Design review of a nanobody against a phage tail assembly chaperone

The target is a phage tail assembly chaperone from Comamonadaceae, or possibly one domain of it: MAKLTLTAKPTFTVTVQIPVLGGGTEPVRFTFKAKRRSEFSDWLKELTENPGGRKDEEIVQEIASGWELEEAFNEKNIAELNELYPGASRAIVAAYINEYTGAKAGN

The starting binder is a 116-residue nanobody: QVQLVESGGGLVQPRGSLRLSCAASGFISNLFFVSWYRQAPGKEREMVSTIMIDNGGTNYSDSVKGRFTISRDNAKNTVYLHMNSLKPEDTAVYYCNAIGWRLNPWGQGTQVTVSS

Co-folded model of the target and the binder:
Amino acid sequence: MAKLTLTAKPTFTVTVQIPVLGGGTEPVRFTFKAKRRSEFSDWLKELTENPGGRKDEEIVQEIASGWELEEAFNEKNIAELNELYPGASRAIVAAYINEYTGAKAGN
Amino acid sequence: QVQLVESGGGLVQPRGSLRLSCAASGFISNLFFVSWYRQAPGKEREMVSTIMIDNGGTNYSDSVKGRFTISRDNAKNTVYLHMNSLKPEDTAVYYCNAIGWRLNPWGQGTQVTVSS
Repeated sequence: MAKLTLTAKPTFTVTVQIPVLGGGTEPVRFTFKAKRRSEFSDWLKELTENPGGRKDEEIVQEIASGWELEEAFNEKNIAELNELYPGASRAIVAAYINEYTGAKAGN
Repeated sequence: QVQLVESGGGLVQPRGSLRLSCAASGFISNLFFVSWYRQAPGKEREMVSTIMIDNGGTNYSDSVKGRFTISRDNAKNTVYLHMNSLKPEDTAVYYCNAIGWRLNPWGQGTQVTVSS
């Protein structure tokens, strides 16, 4: 089962630390969409070169398909997460980027 | 919304050392990673080193591996480039850059000259 193959899993999970007003973070597990490295690079380039082109909840849905909250994962509830926890979308995107970047050892 | 200011450049002899600083201000919680780039006269700008803000992971170009170290001080919101074993080929303007949530700021650059 732990054998590496050239058939990638379509998703992966990461625990994201969501910042809370008053300090600290709360962990939420997200299911992320597995992009090919080249698709990730294109996605990141668009995010930085066209910073006003998309809503936060749209960006989150481009990279994630689920979460371990009781509420359903959809545009409305992602927007509510951002209303209650400022910085949530940034934290979600940062966790996603961390999985792809060569800033970890070996890049 | 984020400003980056480099400092610490100067004239140094071969095999010498120098520490560059990149001080960040503004909405710094939006930053994902900070990179040092350099541009020598007549050459294209090239990446030197990157540090991930959240996990501290680092990356280096082959030309500087083993000689340069990138680090950060969260209390001062500053990223450092520790340059050791400097060579004339390291002469360039060094730029700090960040990639963040809907932003991509650059600093003004700081000159490093390694010369006889």

The site is mostly helical. At the start, binder F32 and F33 in CDR1 cover target L44, R90, V93, A94 and I97, and binder M52 in CDR2 lies against target N98, T101 and A103. In CDR3, binder W101 packs against target D56, I59, S89, R90 and V93. Salt bridges join binder D54 to target R90 and binder R102 to target D56.

All structures and binding outcomes here are computed rather than measured. Numbering runs sequentially along each chain and follows no antibody scheme. Residues belong to the binder unless labelled as the target's. Each variant is made from the parent sequence, meaning the best design so far.

1. N30E and L103I change residues that only graze target R90 and T48, respectively. The variant's predicted grip on the target is no tighter or looser than before. Both new side chains stay at the margin, while N55 gains a hydrogen bond to the backbone of target A103. An acid near target R90 does not necessarily form a salt bridge. Neither swap is kept.

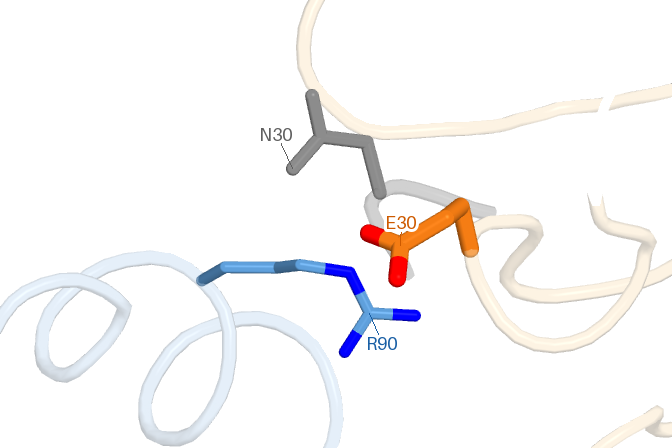
N30E beside target R90, with the old side chain gray, the new one orange and the target's residues blue. Here and below, any dashes link polar atoms that lie close in one sampled model; the discussion ignores those that don't recur across predictions.

2. N30D, F33K and I99V come together. N30 brushes target R90, F33 packs against target L44 and I97, and I99 rests on target T48. The expected effect on affinity is detrimental, and the swaps are dropped. No reliable pose emerges, so the new contacts are unknown. Putting a charged lysine against two aliphatic side chains is a plausible cost, though it is not tested alone.

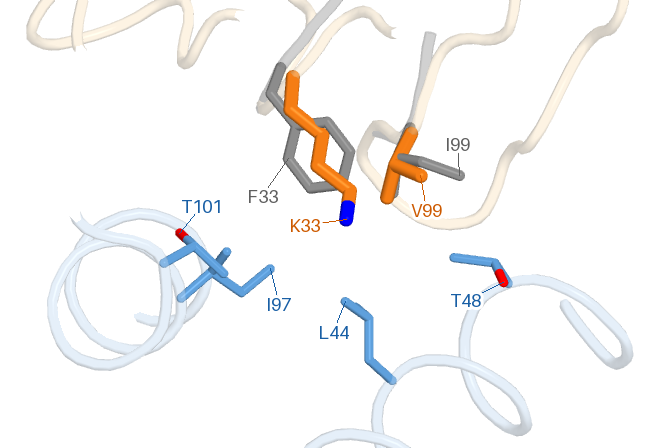
I99V and F33K with target L44, T48, I97 and T101.

3. S29A and D54I alter two partners of target R90, which S29 holds by a backbone hydrogen bond and D54 by a salt bridge. They yield a binder predicted to grip just as firmly as the parent sequence, which stands. A29 only skims the arginine, I54 has no lasting contact, and L31 loses its backbone bond to target R90. N30 gains a hydrogen bond to that residue, which may compensate.

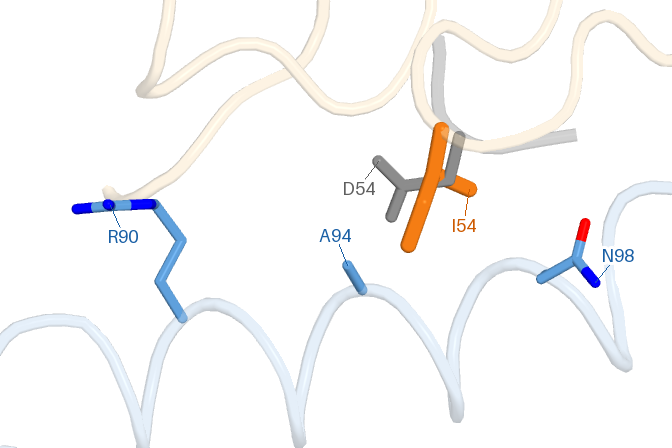
D54I with target R90, A94 and N98.

4. M52F puts an aromatic ring in place of the methionine lying on target N98, T101 and A103. Benchmarked against the parent sequence, the variant ranks equally for predicted binding. F52 still reaches target T101 and A103 but no longer packs against target N98, so this surface seems to accept either large nonpolar side chain. M52 stays.

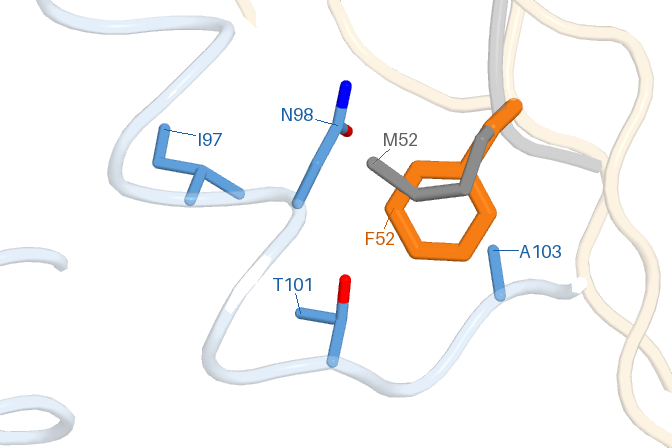
M52F with target I97, N98, T101 and A103.

5. N59Y enlarges a CDR2 residue that just reaches target G102. The swap makes modelled binding no different and is not kept. Y59 lies against target G106 and N107, and binder N104 gains packing with target T48. The tyrosine's partners are at the very end of the target chain, where flexibility may limit their value.

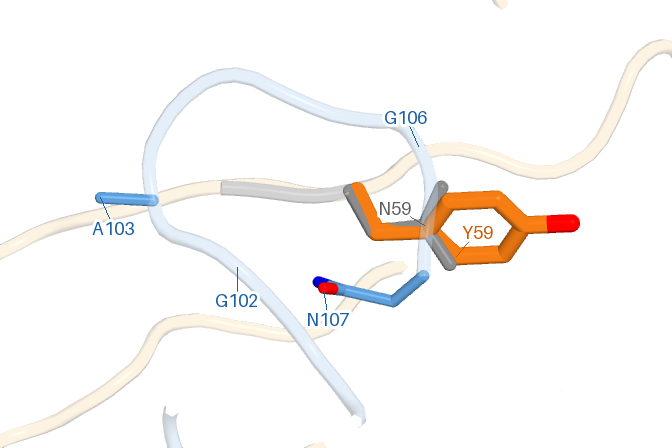
N59Y with target G102, A103, G106 and N107.

6. I28V shortens a CDR1 residue that has no steady contact with the target. Built from the parent sequence, the variant is predicted to be neither stronger nor weaker, and I28 stays. V28 also makes no steady contact. The D54 salt bridge to target R90 and the packing of M52 against target A103 disappear, and the contacts do not explain why this costs nothing.

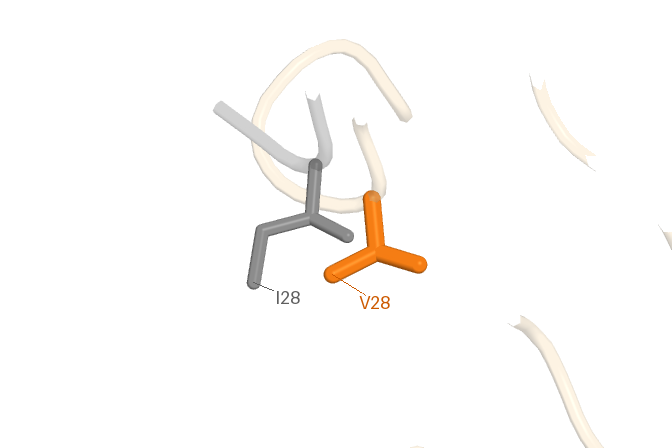
I28V, with no target residue close enough to be drawn.

7. D54N neutralizes the acid paired with target R90. R102K replaces an arginine that forms a salt bridge with target D56, packs against target P51 and hydrogen-bonds to the backbone of target P51 and R54. The variant's predicted grip is tighter than before, and both swaps enter the parent sequence. K102 keeps the bridge and the packing without the backbone bonds. N54 only grazes target A94 and N98, and S29 and L31 lose their bonds to target R90. These losses do not explain the gain, and neither swap can be credited alone.

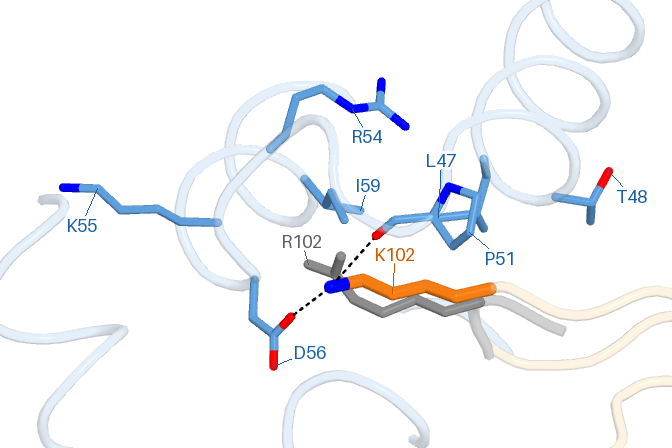
R102K with target L47, T48, P51, R54, K55, D56 and I59.

8. F32M, T58S and I99L span all three CDRs. F32 covers target V93, A94 and I97, T58 brushes target A103, and I99 sits against target L44 and T48. The computed effect on affinity is detrimental, and the parent sequence stands. M32 meets target R90, V93 and A94, L99 meets target L44 and I97, and S58 bonds backbone to backbone with target K104. F33 gains target A94 and N98, while M52 trades target T101 for A94. This rearranged packing may fit less well without the ring at position 32, but any of the swaps could be responsible.

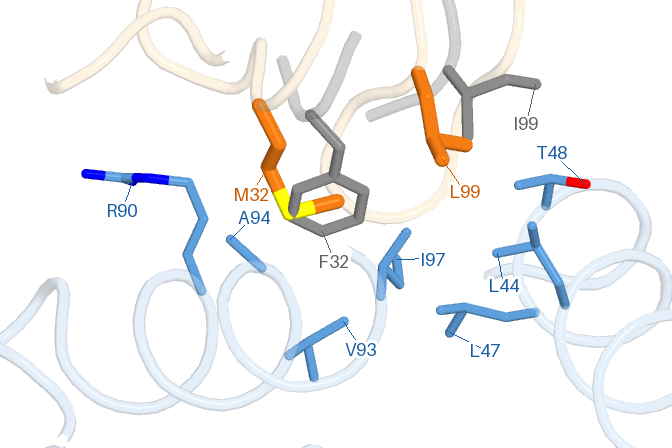
F32M and I99L with target L44, L47, T48, R90, V93, A94 and I97.

9. F32S and F33I remove rings that together cover target V93, A94, I97 and T101, while G57D adds an acid where glycine skims target A103. They yield a binder expected to grip far less firmly than the parent sequence, and are dropped. The variant cannot be placed on the target with confidence. Lost aromatic cover over the helix is a likely cause, although G57D may contribute.

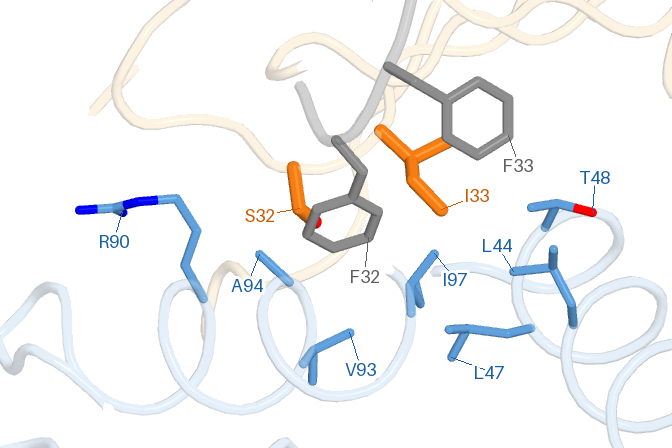
F32S and F33I with target L44, L47, T48, R90, V93, A94 and I97.

10. F32I, N55F and K102M are combined. F32 lies on target V93, A94 and I97, N55 grazes target N98 and K104, and K102 meets target P51 and pairs with target D56. Against the parent sequence, the variant ranks far lower for predicted binding and is set aside. It has no dependable pose. Isoleucine lacks the ring's broad face and methionine cannot form a salt bridge, so either loss could matter.

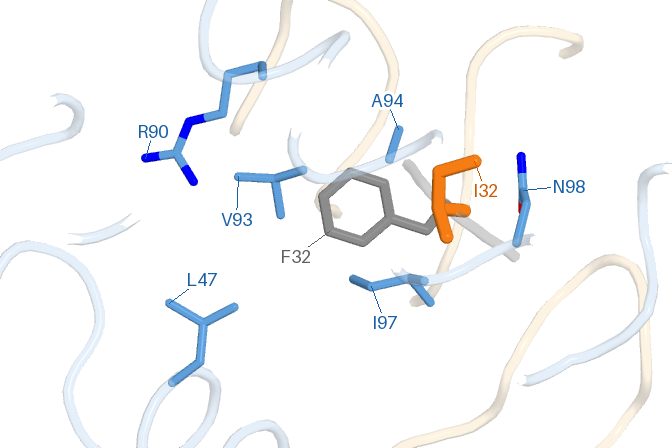
F32I with target L47, R90, V93, A94, I97 and N98.

11. F33N, G57Q and K102T replace the ring on target I97 and T101, the glycine near target A103, and the lysine at target P51 and D56. Together they make predicted binding far weaker, and none is kept. The bound arrangement is uncertain. As in the previous variant, a phenylalanine and the positive charge go together, so their likely costs cannot be separated.

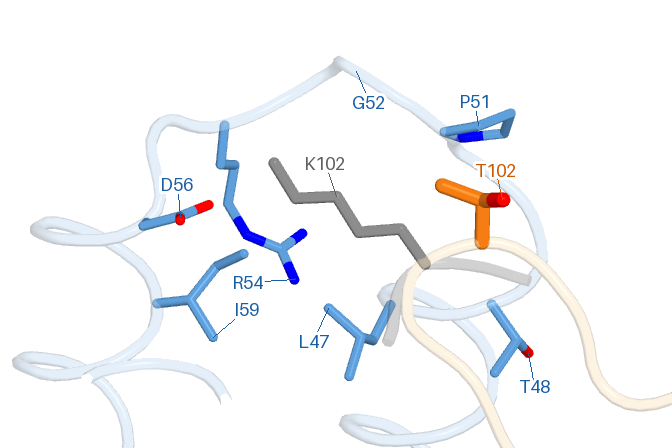
K102T with target L47, T48, P51, G52, R54, D56 and I59.

12. N30T, F33L and N104E come together. N30 hydrogen-bonds to target R90, F33 packs against target I97 and T101, and N104 brushes target T48. Built from the parent sequence, the variant is predicted to be much the weaker binder and is discarded. No trustworthy pose results, even with F32 and K102 intact. Position 33 may need a ring rather than just a nonpolar side chain, though the other swaps cloud that inference.

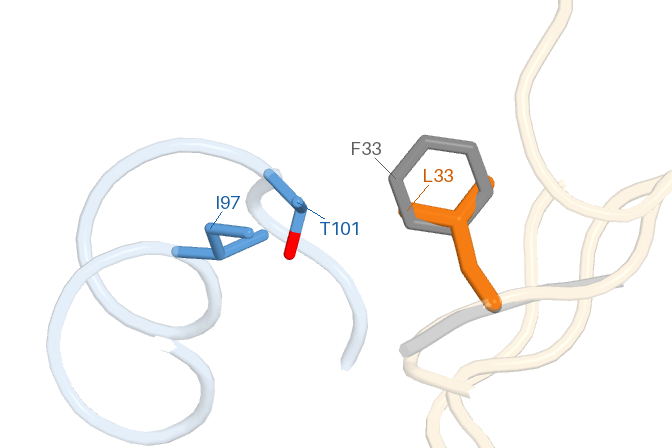
F33L with target I97 and T101, the variant laid onto the pose of the parent sequence.

13. G57A adds a methyl group where glycine lightly touches target A103. The variant's modelled grip is no tighter or looser than before, and G57 stays. A57 makes the same glancing contact, which suggests room for a small side chain but little for it to hold.

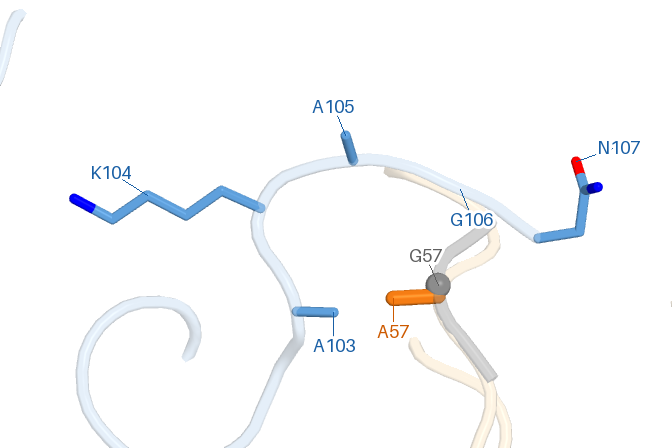
G57A beside target residues A103 through N107.

14. I99P, W101Y and L103I all fall in CDR3. I99 rests on target L44 and T48, W101 packs against target D56, I59, S89, R90 and V93, and L103 grazes target T48. The expected effect on affinity is beneficial, and all three join the parent sequence. Y101 keeps the tryptophan's partners, adds target L47 and hydrogen-bonds to target D56. P99 retains target T48, and I103 remains peripheral. Among other shifts, K102 gains a bond to the backbone of target R54, while F33 leaves target I97. The tyrosine's hydrogen bond and a loop stiffened by proline may both help, but neither is isolated.

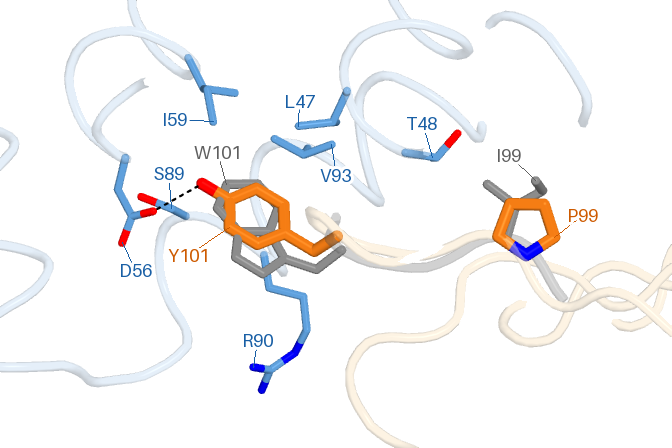
W101Y and I99P with target L47, T48, D56, I59, S89, R90 and V93.

15. N54D returns the starting acid to a position that now barely reaches target A94. It yields a binder predicted to grip more firmly than the parent sequence, and is carried forward. The salt bridge to target R90 returns, L31 and F32 also engage that arginine, and N104 hydrogen-bonds to target T48. Charge pairing probably helps hold the arginine against CDR1. The benefit appears to depend on context, since variants 3 and 7 give up this acid alongside other swaps with no net predicted loss.

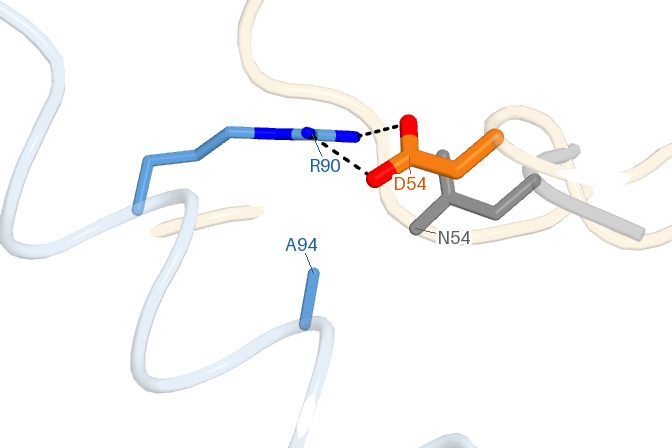
N54D with target R90 and A94.

16. S29A, M52I and T58G are combined. S29 makes a backbone hydrogen bond to target R90, M52 lies on target T101 and A103, and T58 skims target A103 and K104. Benchmarked against the parent sequence, the variant ranks lower for computed binding and is dropped. I52 reaches only target T101, G58 has no lasting contact, and A29 merely brushes target R90. That arginine also loses L31, F32 and the D54 bridge, while gaining N30. A shorter, branched residue and a flexible glycine may unsettle CDR2, though no single swap can be blamed.

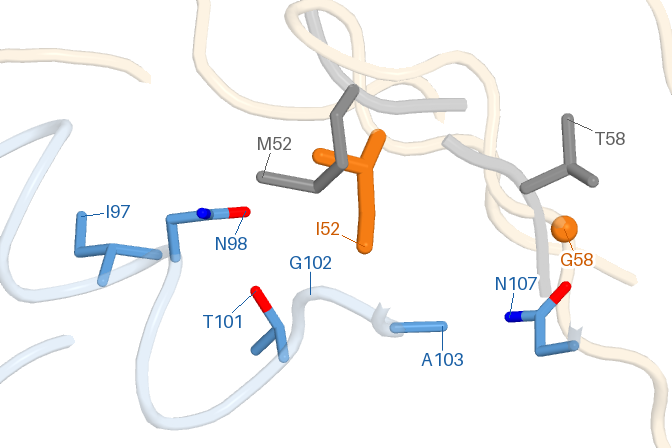
M52I and T58G with target I97, N98, T101, G102, A103 and N107.

17. N59Y is tried in the current parent sequence, where N59 grazes target T101. The swap makes predicted binding no different and is not kept. Y59 hydrogen-bonds to the backbone of target T101 and lies against target T101, G102 and A103. As in variant 5, extra contact toward the target's tail seems to add little.

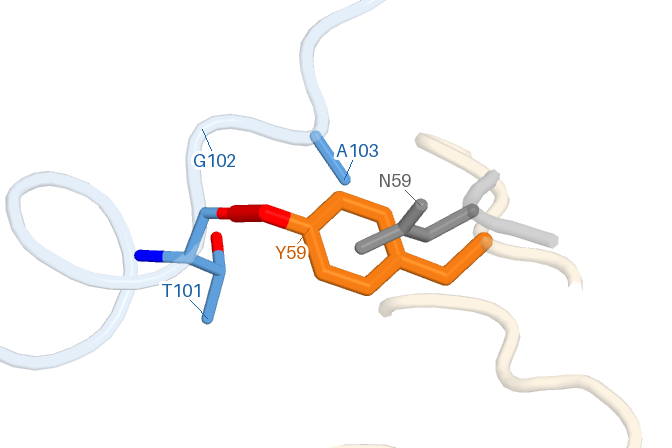
N59Y with target T101, G102 and A103.

The best design overall is variant 15: QVQLVESGGGLVQPRGSLRLSCAASGFISNLFFVSWYRQAPGKEREMVSTIMIDNGGTNYSDSVKGRFTISRDNAKNTVYLHMNSLKPEDTAVYYCNAPGYKINPWGQGTQVTVSS

It differs from the start by I99P, W101Y, R102K and L103I. It is predicted to bind far better than the starting nanobody, and its interface is modelled with confidence.

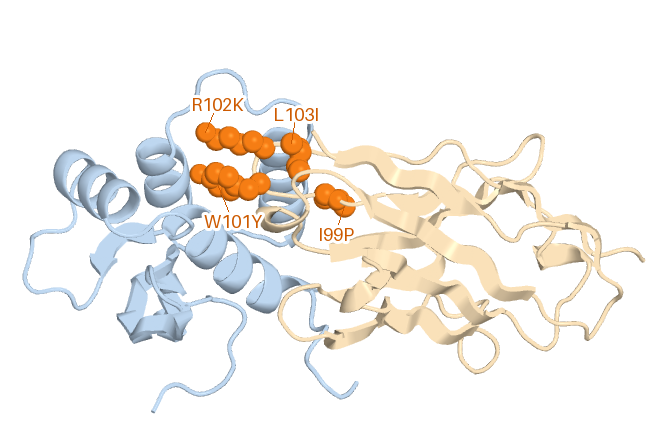
The whole final complex, with the target pale blue, the binder pale orange and the side chains that differ from the start as orange spheres.

The predictions favor a binder with an aromatic center and complementary charges on either side. F32 covers target R90, V93, A94 and I97, and F33 meets target L44. In CDR3, the favored combination has proline at 99 against target T48, a tyrosine at 101 that both packs and hydrogen-bonds to target D56, and a lysine at 102 that pairs with the same acid. N104 adds hydrogen bonds to target T48 and E49. With that loop in place, aspartate is preferred to asparagine at 54, where it joins the backbones of S29 and L31 in holding target R90. Position 52 suits a large nonpolar side chain, methionine or phenylalanine, against target T101 and A103.

The predictions argue against replacing F32 or F33, or removing the positive charge at 102. Every variant that does so is expected to bind less well, although each carries other swaps too. Small changes at 28 and 57, and a tyrosine at 59, bring no predicted gain.